The target is a bacterial chemoreceptor zinc-binding domain-containing protein, possibly a single domain of it. The site is mostly helical, with hydrophobic side chains set among charged ones.

Here is the target: MDFDEAIKAHSAWKMKLSKYLKKPDGSLKASEIQVDNKCALGQWIYGEGAKHSSHAEFTTLKAEHARFHKAAAQVVQKADSGQDTSEETSLGAKSEFASASSSVVSAIMAIRRKAQ

And here is our starting antibody Fv: VH: EVQLVESGGGLVQPGGSLRLSCAASGFTFSNSWMNWVRQAPGKGLEWVGEILTKKNGYTTHYAESVKGRFTISRDDSKNSLYLQMNSLKTEDTAVYYCARFQFFFFDDSYGGLDSAPWGQGTTVTVSS VL: DIVMTQTPLSLSVTPGQPASISCKSSQSLHYPALGNLLNWVLQKPGQSPQRLIYEGSYRYSGVPDRFSGSGSGTDFTLKISRVEAEDVGVYYCMQILGLPTFGQGTKLEIK

The structures and binding outcomes are all computational predictions, not experimental measurements. Binder residues carry a VH or VL label, and numbering runs sequentially along each chain.

At the outset, VH W33 lies against target S106, M109, A110 and R113. VH E50 forms a salt bridge with target R113, and VH K55 another with target E64. The VL loops reach from target D4 and I7 across to R112 and R113.

## Round 1

We begin with VH K55L+Y110W and VL L34P+L97Y, which ranks lower than the starting design. VH W110 exchanges target S90 for K14, L17, S18 and F97, but VH L55 has no salt bridge, VL P34 leaves target V105 and M109, and VL Y97 hydrogen-bonds to target R112 but no longer to R113. The binder also shifts, so we cannot single out a cause.

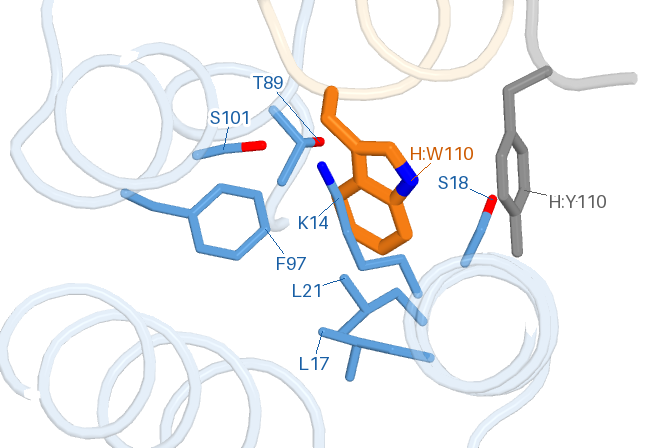
VH Y110W, old side chain gray and new orange, appears with target K14, L17, S18 and F97 in blue, the old binder overlaid on the new pose. Throughout, dashed lines are the polar contacts of just the one model drawn; the text counts only contacts that most of the models share.

## Round 2

Next, VH W33M+D108N+Y110P with VL L34Q is strongly disfavored by the calculation. No reliable binding arrangement emerges, so we reason from the old contacts. Methionine lacks the broad ring that VH W33 lays against the helix, and VL Q34 would put a polar amide beside hydrophobic target V105 and M109.

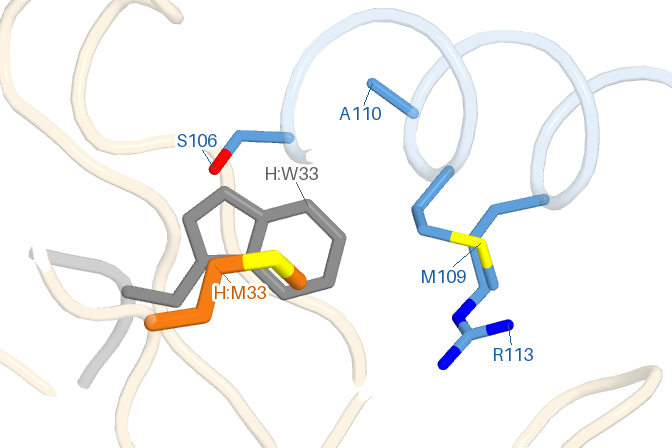
VH W33M is shown beside target S106, M109, A110 and R113.

## Round 3

For VH W33Q+D107Y+Y110A with VL L34V, the predicted effect is strongly negative, and the binder's placement is uncertain. VL position 34 stays hydrophobic this time, but the rings of VH W33 and of VH Y110, which rests on target S90, are both gone. Lost packing is a plausible explanation.

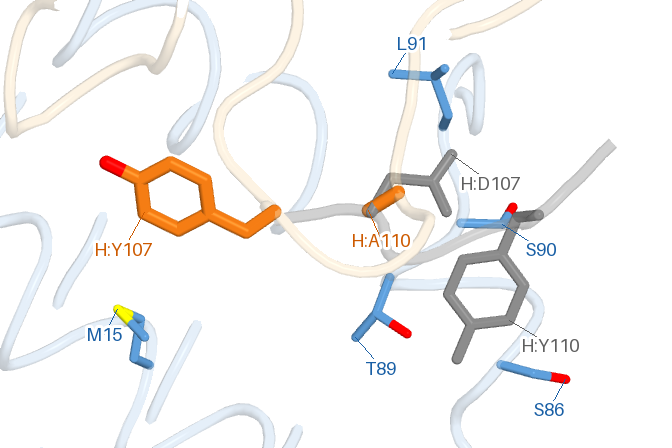
VH Y110A+D107Y, overlaid on the earlier pose, appears near target T89, S90 and L91.

## Round 4

VL L37N+L97P is predicted to be very damaging. The VL L97 backbone originally hydrogen-bonds to target R112 and R113, while VL L37 only grazes target M109. Proline restricts the backbone and may distort that loop, though we have no dependable structure to check.

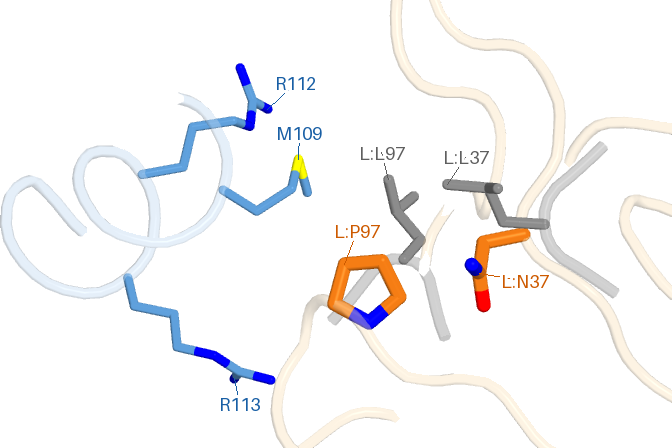
VL L97P+L37N is drawn with target M109, R112 and R113.

## Round 5

With VH K55L and VL I96E, predicted affinity decreases. One replacement removes the charge paired with target E64; the other adds a carboxylate at a hydrophobic position that just brushes target R113. The new geometry is unresolved, and so is the cause.

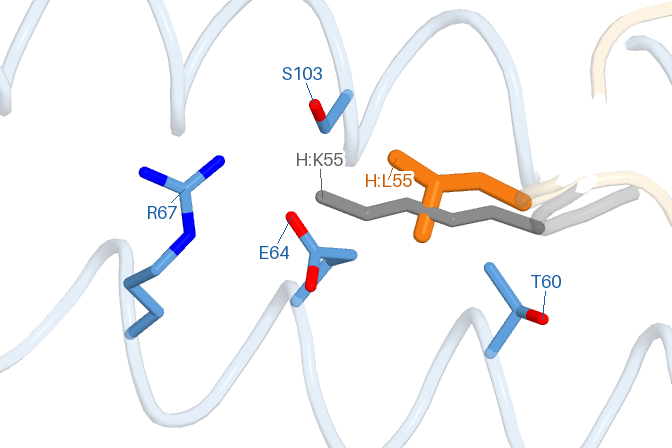
VH K55L is seen with target T60, E64 and R67.

## Round 6

VH K55N+Y110F with VL Y31F+A33D is predicted to be tolerated, ranking about level with the start, which we keep. VH N55 retains the backbone bond to target T60 without the E64 salt bridge. VL F31 loses the hydrogen bond to target D4 and sits against M109 and R112, while VL D33 pairs with target K14. That new pair may offset the losses, or the lost bonds may matter little.

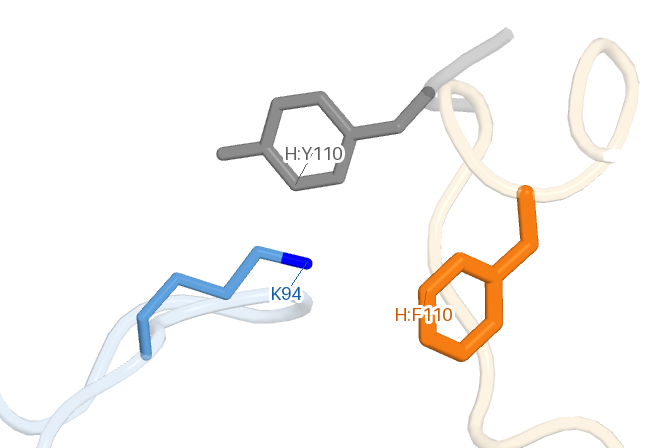
VH Y110F appears with target K94, the old binder superimposed on the new pose.

## Round 7

Now VH W33F+F105W with VL Y31H+L97W ranks far lower. Each replacement alters an existing contact, including VH F105 against target K14, S101 and V105, and no trustworthy complex results. Keeping VH position 33 aromatic is not enough in this combination.

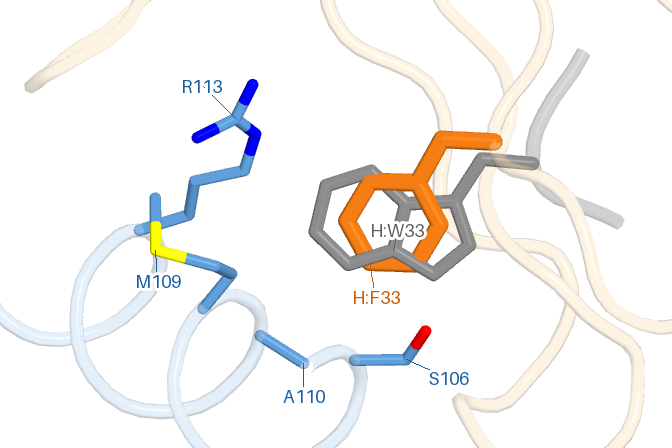
VH W33F is pictured against target S106, M109, A110 and R113.

## Round 8

VH N56D+F101S+G112Y with VL G98K is disfavored by the calculation. Originally, VH N56 hydrogen-bonds to target S106, VH G112 skims target L91 and G92, and the VL G98 backbone bonds to target R113. Enlarging both glycines or removing the VH F101 ring could reshape the loops, but the model is too uncertain to tell.

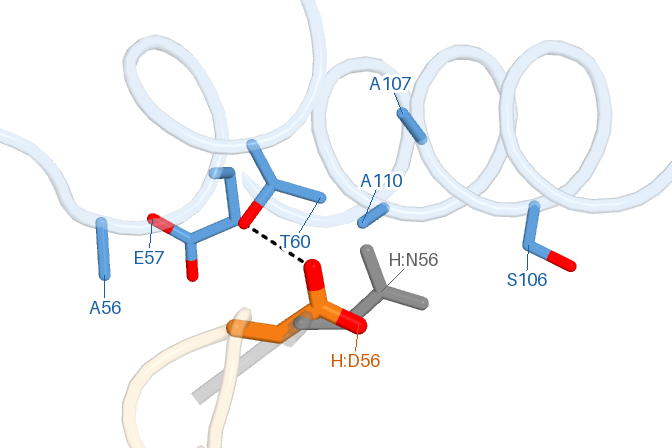
VH N56D is shown among target E57, T60, S106 and A110.

## Round 9

With VH W33S+F106N, predicted affinity decreases sharply, and the binder finds no convincing position. VH F106 makes only glancing contact with target K14, so suspicion falls on VH S33, which is much too small to cover the surface that tryptophan does.

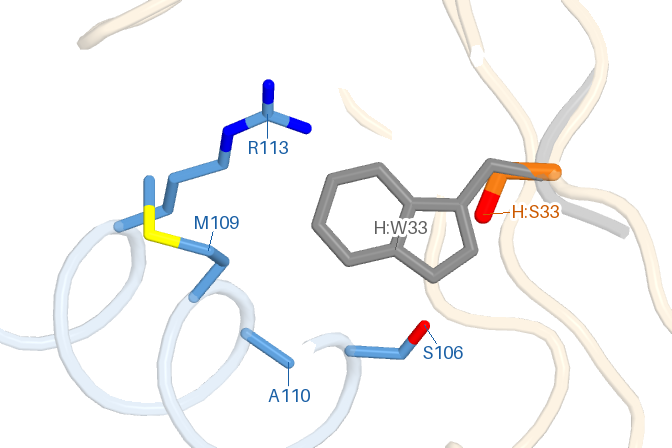
VH W33S appears alongside target S106, M109, A110 and R113.

## Round 10

VH W33E+T59R is predicted to be severely damaging. We might imagine the new charges pairing with target R113 and E57, but no credible arrangement supports that. Every VH W33 replacement has now accompanied a large drop, suggesting that its broad ring matters, although none is tested alone.

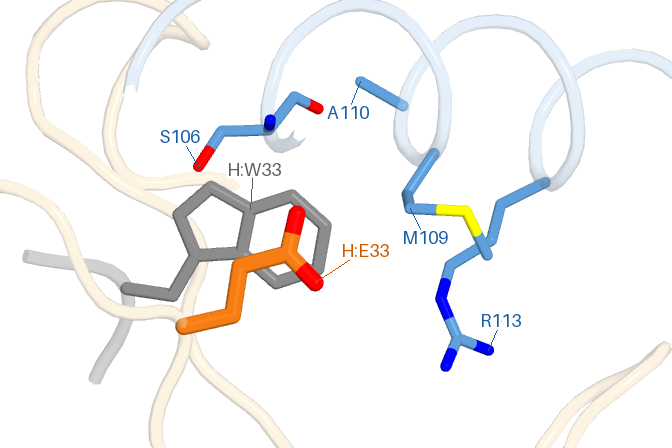
VH W33E is drawn next to target S106, M109, A110 and R113.

## Round 11

VH E50H+T59Y ranks much lower than the best design so far, still our starting one. Histidine is unlikely to reproduce the VH E50 salt bridge to target R113, and tyrosine adds bulk near target E57. Either could explain why the model settles on no clear complex.

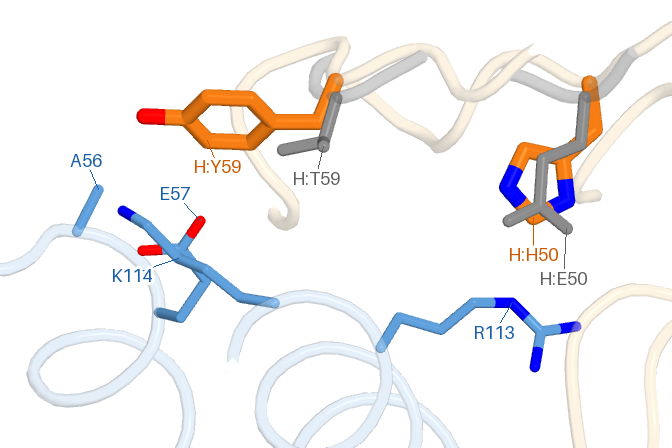
VH T59Y+E50H, placed on the earlier pose, appears with target A56, E57, R113 and K114.

## Round 12

For VH N56D+D108Y, the predicted effect is roughly neutral, and we do not carry the pair forward. VH D56 stays against target A110, and VH Y108 newly reaches target F97. Both VH positions 33 and 56 lose their hydrogen bonds to target S106, hinting that these are dispensable or compensated.

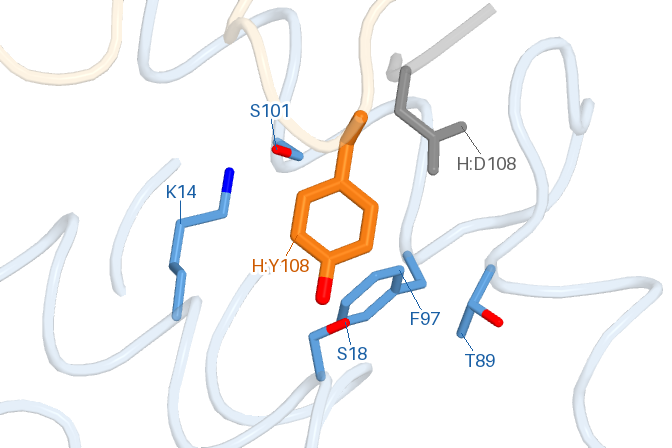
VH D108Y is shown with target K14, S18 and F97, the old binder overlaid on the new pose.

## Round 13

VH F103M with VL G98Y ranks about the same, so the starting design stays. VH M103 gives up target V105 and M109, whereas VL Y98 keeps the backbone bond to target R113 and adds contact with Q116. The binder shifts, losing the VH K55 salt bridge and gaining a VL I96 backbone bond to target R113. Gains and losses seem to cancel.

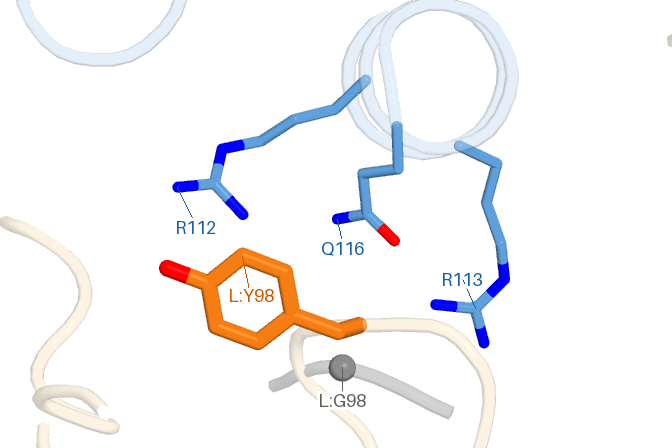
VL G98Y is pictured beside target R112, R113 and Q116.

## Round 14

VH N56L with VL L97Q is predicted to be advantageous and becomes the best design so far. VH L56 trades the hydrogen bond to target S106 for packing across E57, T60, S106, A107 and A110. VL Q97 only grazes the target, without the earlier backbone bonds. Leucine fitting against small side chains is the likelier source of the gain, though neither replacement is isolated.

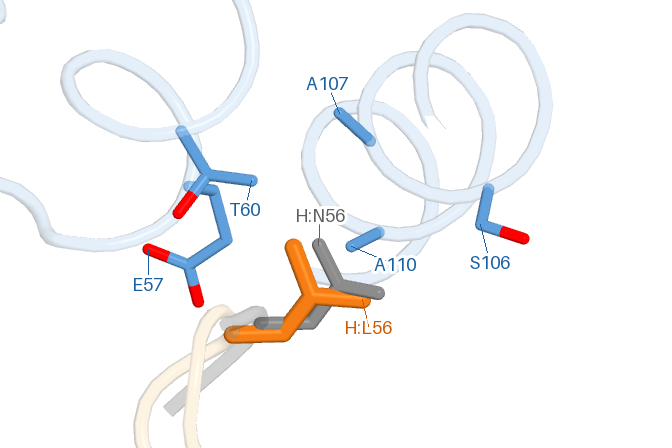
VH N56L is seen among target E57, T60, S106, A107 and A110.

## Round 15

On that background, VH G112K with VL Y31I+I96L+G98S ranks higher and is kept. VL S98 preserves the backbone bond to target R113 and adds a hydrogen bond to Q116. VL I31 holds target M109 and R112 but leaves I7, which VL L34 now contacts. VH K112 has no consistent partner and VL L96 remains marginal, so contacts reveal no role for those two. The credit belongs to the combination.

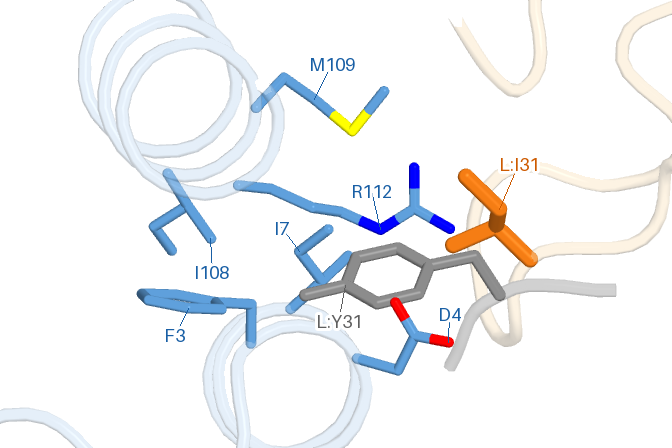
VL Y31I appears with target D4, I7, M109 and R112.

## The resulting design

The overall best carries VH N56L+G112K and VL Y31I+I96L+L97Q+G98S. It ranks far higher than the start, with moderate confidence in its predicted interface.

Here is its sequence: VH: EVQLVESGGGLVQPGGSLRLSCAASGFTFSNSWMNWVRQAPGKGLEWVGEILTKKLGYTTHYAESVKGRFTISRDDSKNSLYLQMNSLKTEDTAVYYCARFQFFFFDDSYGKLDSAPWGQGTTVTVSS VL: DIVMTQTPLSLSVTPGQPASISCKSSQSLHIPALGNLLNWVLQKPGQSPQRLIYEGSYRYSGVPDRFSGSGSGTDFTLKISRVEAEDVGVYYCMQLQSLPTFGQGTKLEIK

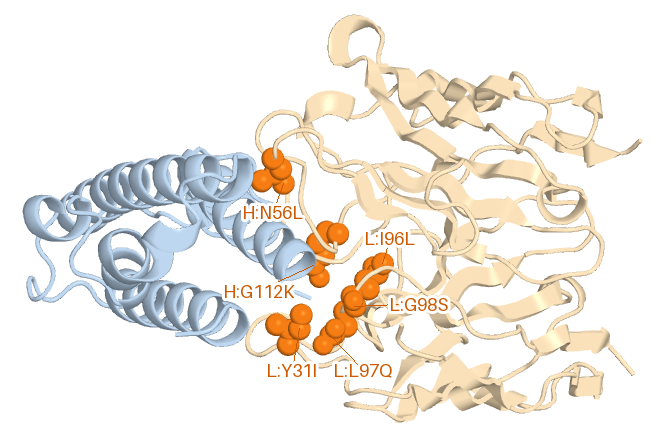
The whole complex shows the target in pale blue and the binder in pale orange, with changed side chains as orange spheres.

What, then, does this target want? The predictions favor a binder that surrounds target R113, with tryptophan at VH 33, a carboxylate at VH 50, and packing from VH H61 and VL L99. They favor leucine at VH 56, against target T60, A107 and A110, and hydrophobic side chains at VL 31 and 34, over target M109, I7 and V105. In the final model, the backbones of VL Q97 and S98 hydrogen-bond to target R112 and R113, with the small polar serine also reaching Q116.

The hydrogen bonds to target S106 and the salt bridge to E64 appear optional, since the best design lacks them. What the predictions discourage, always judging from combined replacements, is giving up VH W33 or E50, putting leucine at VH 55, or introducing proline into the contacting loops.